User: The target is acyl carrier protein from the Agrobacterium tumefaciens complex: MADNNVFERIKNTMVNCQQFPADLITADATIEILGGDSLDDIELSLLLEEEFNIDIHDGTFDVNTPISDIAKAIEGIIANG
The starting design is a 65-residue minibinder: MSEEELYALLFIIDQMINFLRRAPVSPGEERRRRAIIAELQAIFEELRRMLVEAVRERRRRERRQ

Backbone model:
């Protein structure tokens, strides 16, 4: 189940909770490219922990991590839980 | 310190770092600018850890209630 559902849930979180423009959130996008900063990175990490009911360790992603790679990291955490 | 206060401080420090990176400084002041940014980054990281711990602690309390 390499489901794109994780990517879509991340995108929805970024749109609904952080007000990033939905049309610019692509697989290659990053928080930095979308105009966000380190605070947006912290907020996204905390929001995704709650969304997926997981623990996200420091350094799992940063402002330069493509959204698709964030999704892969979360899929990996879920699979190992 | 509350989660709201920690978030506000993080926002303020981030704005200070962004300002210092963009501010025009004379060539003789570049080393001092970089040193100040480094100190602000260290404070930011400490506050980040405090916020993450505060959020996780709150979530643990809510699950026990």
């Amino acid at each position: 189940m390499a489901d794109n559902n994780v990517f879509e849930r991340i995108k929805n979180t970024m749109v609904n909770c952080q007000q990033f423009p939905a049309d610019l959130i692509t697989a290659d996008a990053t928080i930095e490219i979308l105009g966000g900063d380190s605070l947006d990175d912290i907020e996204l990490s905390l929001l995704l922990e709650e969304e997926f009911n997981i623990d996200i360790h420091d350094g799992t992603f940063d402002v330069n991590t493509p959204i698709s790679d964030i999704a892969k990291a979360i899929e990996g955490i879920i699979a190992n839980g | 310190m509350s989660e709201e206060e920690l978030y506000a401080l993080l926002f303020i420090i981030d704005q200070m770092i962004n300002f210092l990176r963009r501010a025009p400084v004379s060539p003789g002041e570049e080393r001092r600018r970089r040193a100040i940014i480094a100190e602000l980054q260290a404070i930011f990281e400490e506050l980040r850890r405090m916020l993450v711990e505060a959020v996780r602690e709150r979530r643990r309390r809510e699950r026990r209630q």
How does it sit?

Model: Two binder helices lie against an acidic, partly hydrophobic stretch of the target. Helix 1 gathers around target Leu39, while helix 2 covers target Ile42 and Leu46 and extends arginines toward target Glu49 and Glu50. All structures and outcomes here are computed, not measured. Each step is compared with the template, the best design so far.

User: What does R49T+L51I+R59Y do?

Model: Binder Arg49 has no steady contact, Leu51 touches target Leu46, and Arg59 hydrogen-bonds to that residue's backbone and salt-bridges target Glu49 and Glu50. The variant ranks worse and has no reliable placement. Losing the salt bridges may matter, but the swaps are not separated.

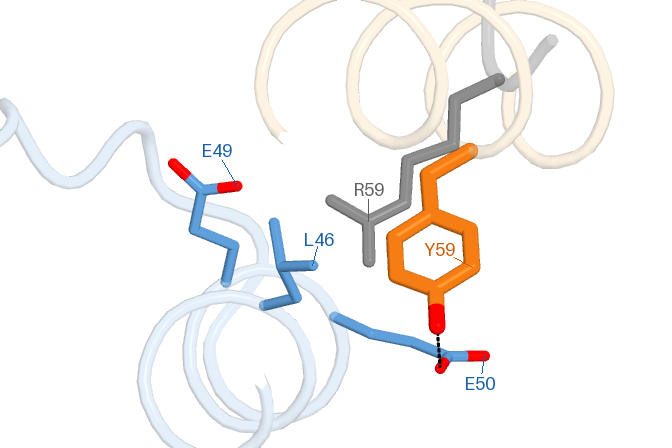
R59Y beside target Leu46, Glu49 and Glu50, with the old side chain gray, the new one orange and target residues blue. Each close-up shows one of several predicted models, with close polar atoms joined by dashes; the text counts only contacts that most of the models share.

User: And F44A?

Model: Binder Phe44 rests against target Ser38 and Ile42. The swap is predicted to be damaging, leaving the binding mode uncertain. Alanine is probably too small to cover the surface the ring occupies.

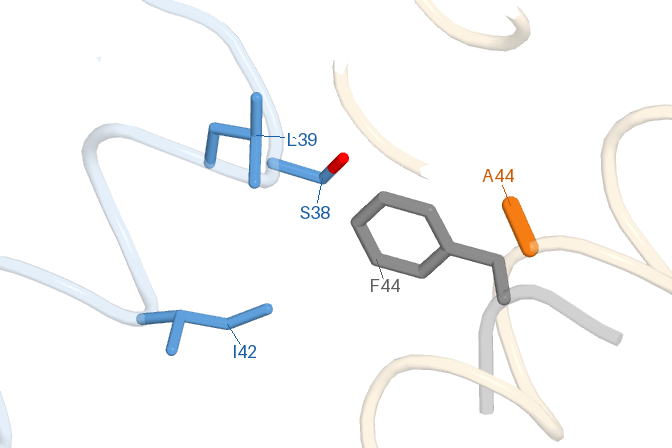
F44A near target Ser38, Leu39 and Ile42.

User: What about Y7D+L10W+Q15E?

Model: Binder Tyr7 and Leu10 touch target Leu39, Tyr7 also hydrogen-bonds to target Glu43, and Gln15 has no regular partner. This underperforms in silico, with no dependable pose. Added acids may repel the acidic target, or tryptophan may crowd it.

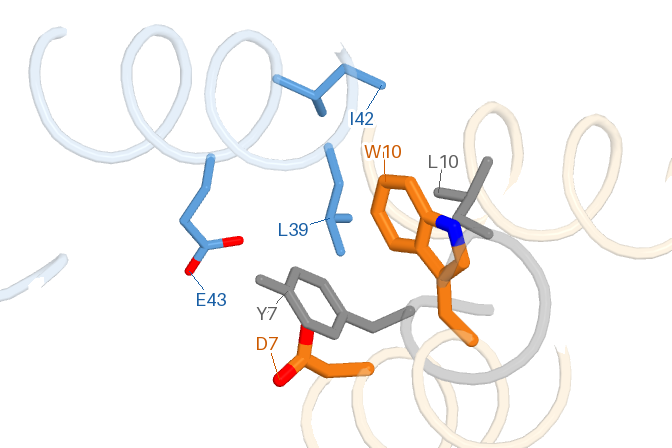
L10W and Y7D near target Leu39, Ile42 and Glu43.

User: How does Q15N+R59L fare?

Model: Binder Gln15 lacks a steady contact, whereas Arg59 engages target Leu46, Glu49 and Glu50. The pair ranks worse and cannot be placed confidently. Leucine's inability to form salt bridges is the likelier cause, though neither swap is isolated.

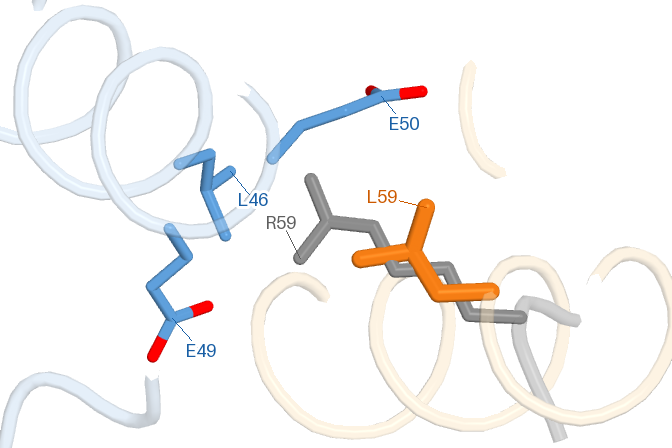
R59L overlaid on the template's pose, with target Leu46, Glu49 and Glu50.

User: And Y7Q+F44A?

Model: Binder Tyr7 meets target Leu39 and Glu43, and Phe44 meets target Ser38 and Ile42. This step is predicted to be damaging, with the pose unresolved. F44A already underperforms alone, so glutamine's effect is unclear.

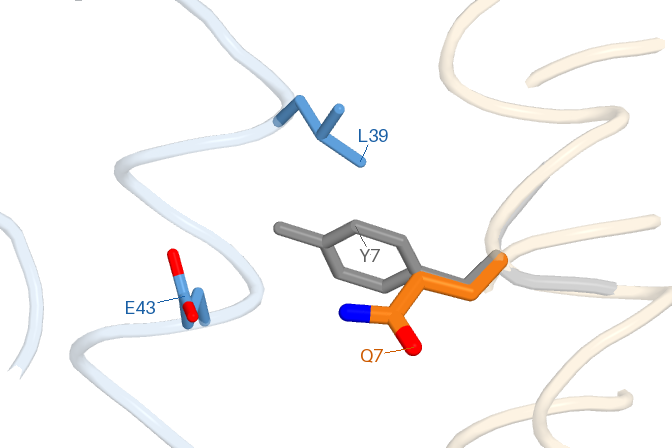
Y7Q overlaid on the template's pose, with target Leu39 and Glu43.

User: What happens with Y7V+L51I+R56Y?

Model: Binder Tyr7 touches target Leu39 and Glu43, and Leu51 touches target Leu46. Binder Arg56 salt-bridges target Glu49 and hydrogen-bonds to the backbone of target Ile56. The variant ranks worse. No trustworthy pose emerges, perhaps because both helices give up polar contacts.

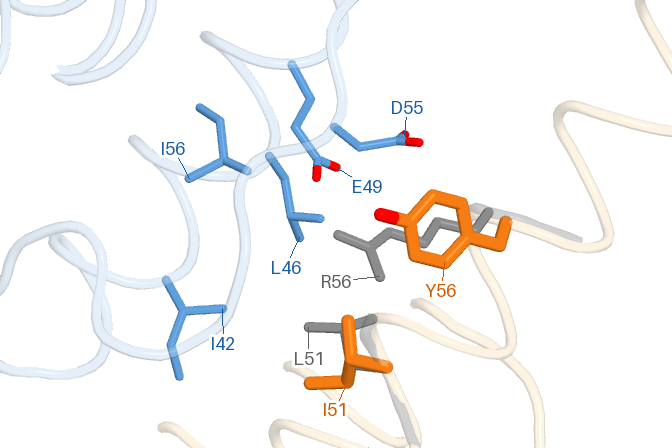
R56Y and L51I overlaid on the template's pose, with target Ile42, Leu46, Glu49, Asp55 and Ile56.

User: And G28L?

Model: Binder Gly28, in helix 2, makes no lasting target contact. The swap is predicted to be tolerated, ranking about the same. Leucine finds no partner either, which probably explains the indifference. The starting design remains the template.

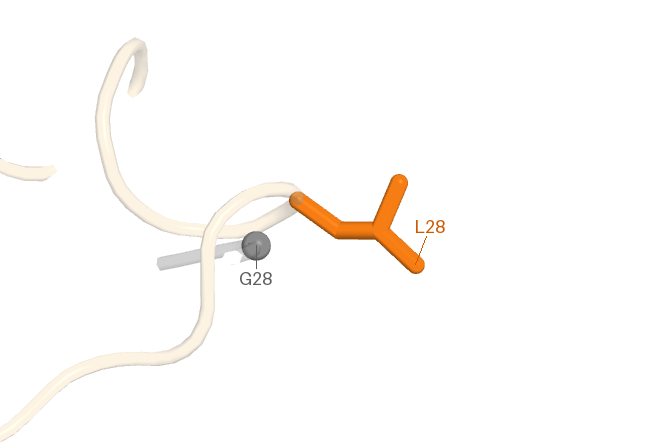
G28L, with no target residue close enough to draw.

User: What comes of L10Y+R56S?

Model: Binder Leu10 lies against target Leu39, and Arg56 reaches target Glu49 and the backbone of target Ile56. The pair underperforms in silico, and its placement is uncertain. Serine is uncharged and probably too short to replace arginine, though the bulkier tyrosine could also interfere.

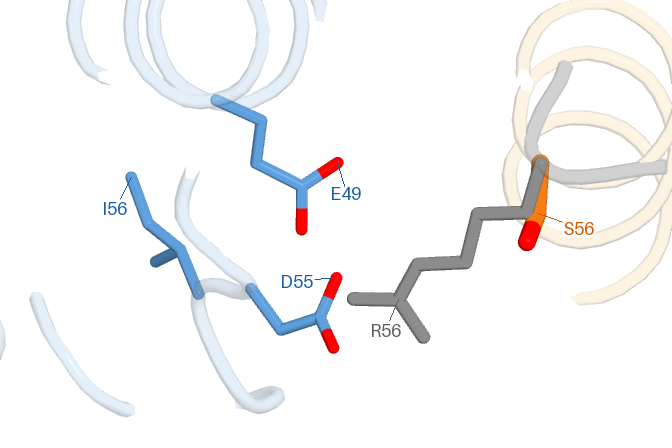
R56S overlaid on the template's pose, with target Glu49, Asp55 and Ile56.

User: What about V25A+V52I?

Model: Binder Val25 sits in a loop without steady contact, and Val52 in helix 2 only grazes target Leu46. The pair ranks better and becomes the template. Ile52 now rests against that leucine, while Ala25 stays unengaged. Isoleucine's extra carbon plausibly fills a gap, though the loop swap may contribute.

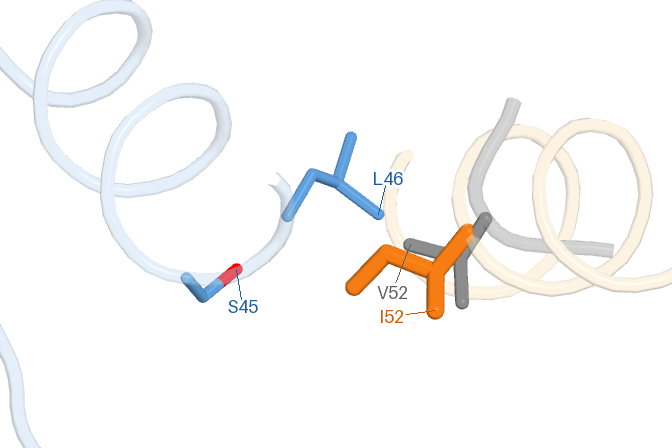
V52I near target Ser45 and Leu46.

User: And Y7R?

Model: In this template, binder Tyr7 in helix 1 leans on target Leu39. The swap is predicted to be advantageous and is carried forward. Arg7 lies along target Glu43 and salt-bridges it, suggesting that a long, positive side chain suits this acidic spot. Nearby, binder Leu10 gains contact with target Leu39 as binder Phe11 loses it.

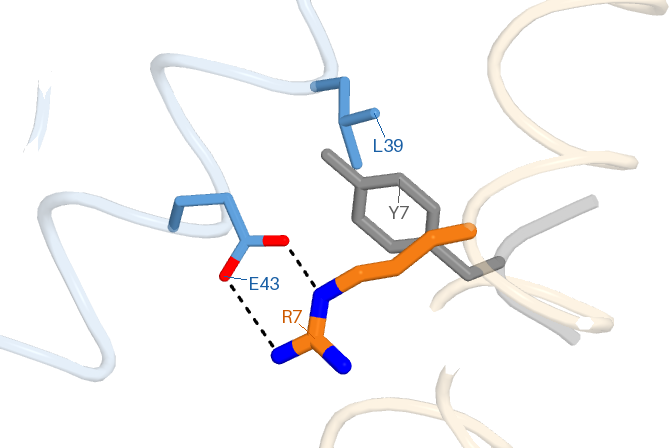
Y7R near target Leu39 and Glu43.

User: How does F44V fare?

Model: Binder Phe44 in helix 2 still covers target Ser38 and Ile42. The variant ranks far worse. Val44 makes no lasting contact and binder Leu10 loses target Leu39, although binder Arg48 gains a salt bridge to target Asp41. Valine, like alanine, seems too short here despite being hydrophobic.

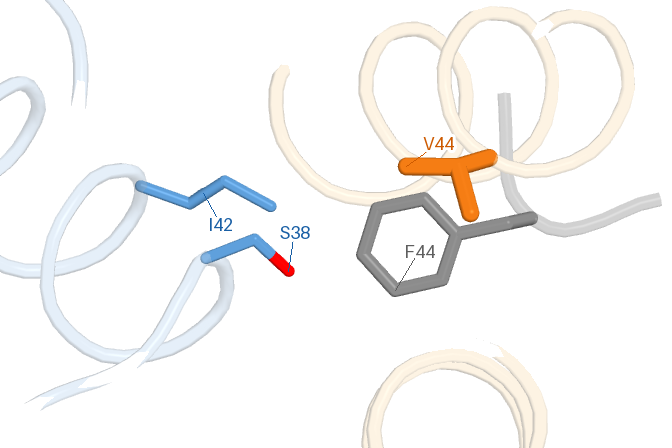
F44V near target Ser38 and Ile42.

User: What does D14L do?

Model: Binder Asp14 in helix 1 sits close to target Asp37, another negative charge. The variant outperforms the template in silico and replaces it. Leu14 nestles against target Asp37 and Ser38, probably relieving repulsion while covering more surface.

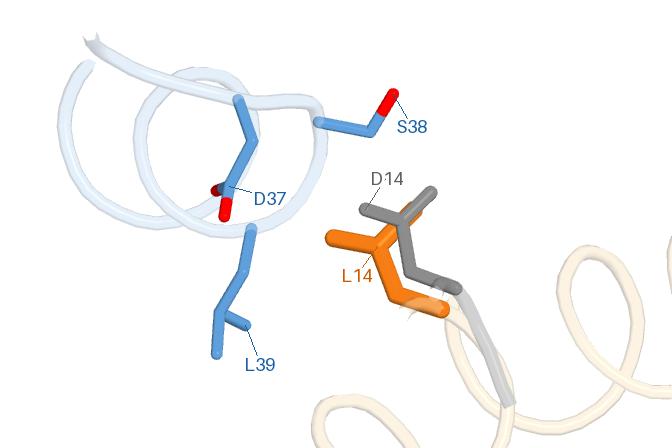
D14L near target Asp37, Ser38 and Leu39.

User: And L14I+F44R+R48K?

Model: Binder Leu14 touches target Asp37 and Ser38, and Phe44 covers target Ser38 and Ile42. Binder Arg48 in helix 2 meets target Ile42 and salt-bridges target Asp58. The step is predicted to be severely damaging, with no reliable pose. Losing the ring fits the earlier Phe44 results, but the other swaps may share the blame.

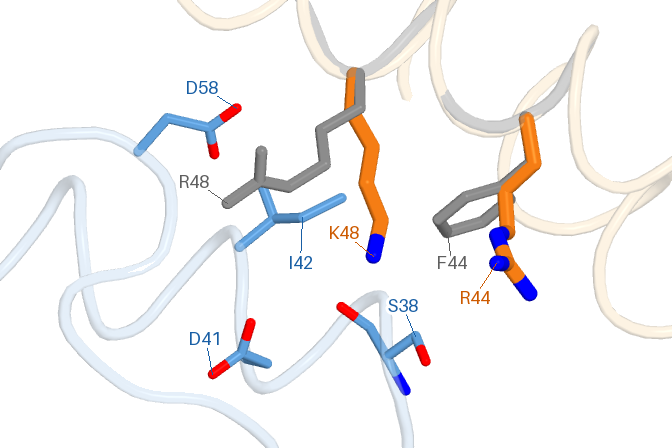
R48K and F44R overlaid on the template's pose, with target Ser38, Asp41, Ile42 and Asp58.

User: What about R7N?

Model: Binder Arg7 rests on target Glu43 and pairs with its charge. This ranks far worse, leaving the binding mode unresolved. Short, neutral asparagine cannot keep the salt bridge and probably cannot offer tyrosine's packing either.

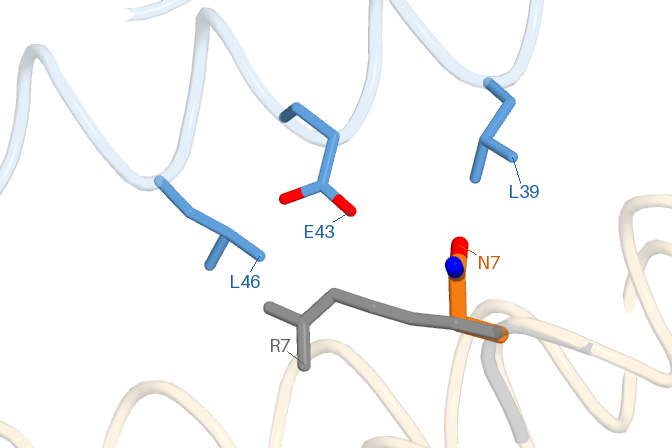
R7N overlaid on the template's pose, with target Leu39, Glu43 and Leu46.

User: What happens with R7K+I52V+R56E?

Model: Binder Arg7 pairs with target Glu43, Ile52 touches target Leu46, and Arg56 holds target Glu49 and the backbone of target Ile56. The variant underperforms heavily in silico and cannot be placed with confidence. Lysine keeps the positive charge and valine restores a starting residue, so the charge reversal at 56 is the main suspect, though this step does not isolate it.

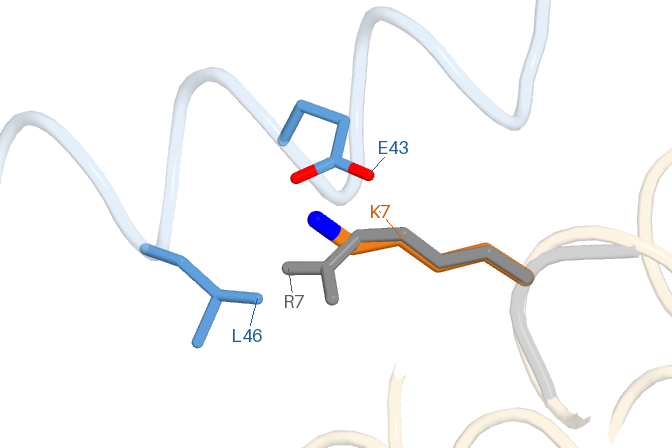
R7K overlaid on the template's pose, with target Glu43 and Leu46.

User: And R56P?

Model: Binder Arg56 links helix 2 to target Glu49 and Ile56. The swap ranks far worse, without a dependable pose. Proline can supply neither the salt bridge nor the hydrogen bond, and it may also kink the helix.

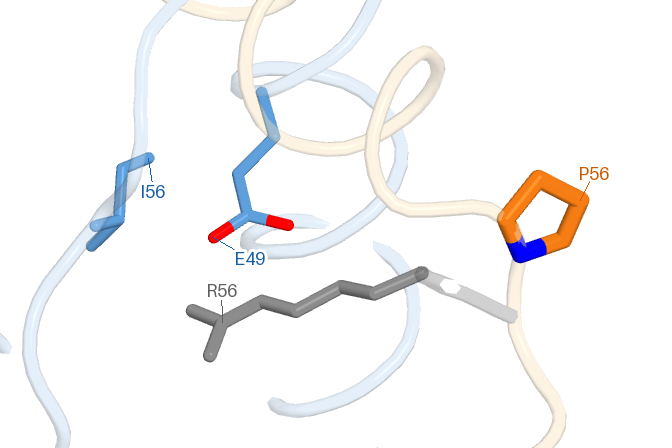
R56P overlaid on the template's pose, with target Glu49 and Ile56.

User: What about R56E alone?

Model: Binder Arg56 has the same links to target Glu49 and Ile56. The swap is predicted to be strongly damaging, and the placement is again uncertain. Glutamate likely repels target Glu49. Every variant replacing Arg56 so far ranks worse, which suggests that its contacts matter.

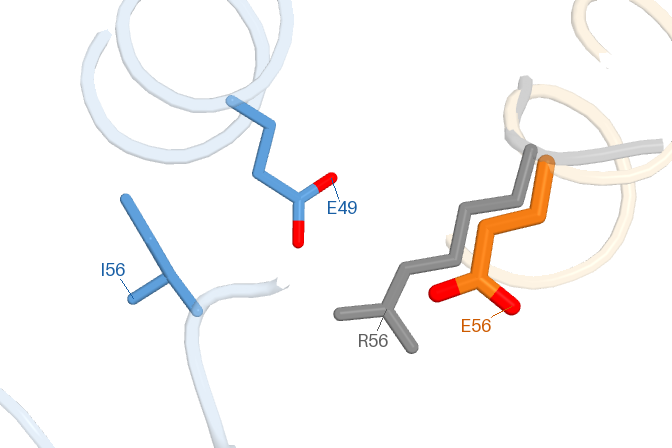
R56E overlaid on the template's pose, with target Glu49 and Ile56.

User: How does F11Y+N18K+R22A fare?

Model: All three sit in binder helix 1. Phe11 touches target Leu39 again in this template, while Asn18 and Arg22 have no regular partners. The variant ranks better and becomes the template. Tyr11 keeps the leucine contact, Lys18 lies against target Asp37 and salt-bridges it, and Ala22 stays unengaged. Binder Leu10 also reaches target Ile42. The new salt bridge is a plausible cause, but no swap is tested alone.

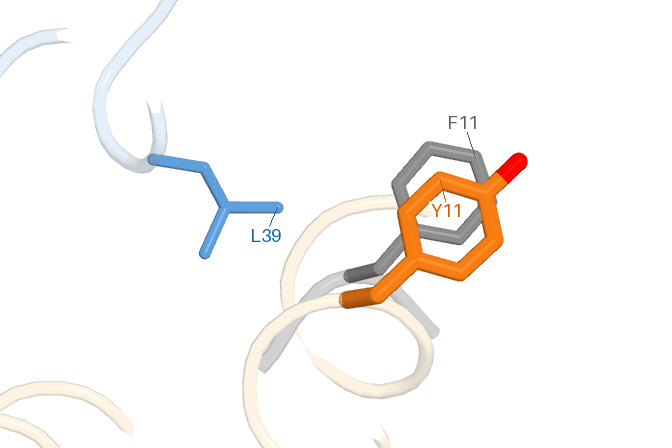
F11Y near target Leu39.

User: Which design is best overall?

Model: That last template, carrying Y7R+F11Y+D14L+N18K+R22A+V25A+V52I, ranks far better than the start and has a confidently predicted interface.
Its sequence is: MSEEELRALLYIILQMIKFLRAAPASPGEERRRRAIIAELQAIFEELRRMLIEAVRERRRRERRQ

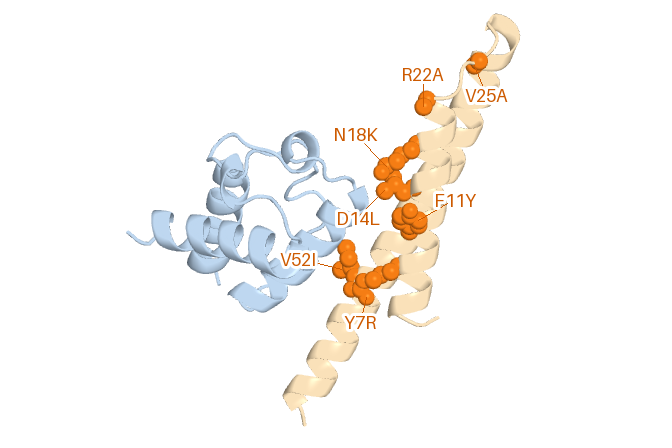
The whole final complex, with the target pale blue, the binder pale orange and side chains that differ from the start as orange spheres.

User: So what does this target want from a binder?

Model: The predictions favor a hydrophobic center bordered by positive charges. On binder helix 1, Leu10, Tyr11 and Leu14 surround target Leu39. On helix 2, Phe44 covers target Ser38 and Ile42, apparently needing its large ring, and Arg48 also rests on that isoleucine. Aliphatic side chains at binder positions 51, 52 and 55 enclose target Leu46.

Around that center, long basic side chains meet the target's acids: binder Arg7 with target Glu43, Lys18 with target Asp37, Arg56 with target Glu49, and Arg59 with target Glu50. The last two arginines also hydrogen-bond to the target's backbone.

The predictions disfavor small side chains at binder position 44, asparagine at 7, an acid at 14 or 56, and proline at 56. Replacing Arg59 also looks unfavorable, though that evidence, like the support for Tyr11, Lys18 and Ile52, comes only from combined swaps.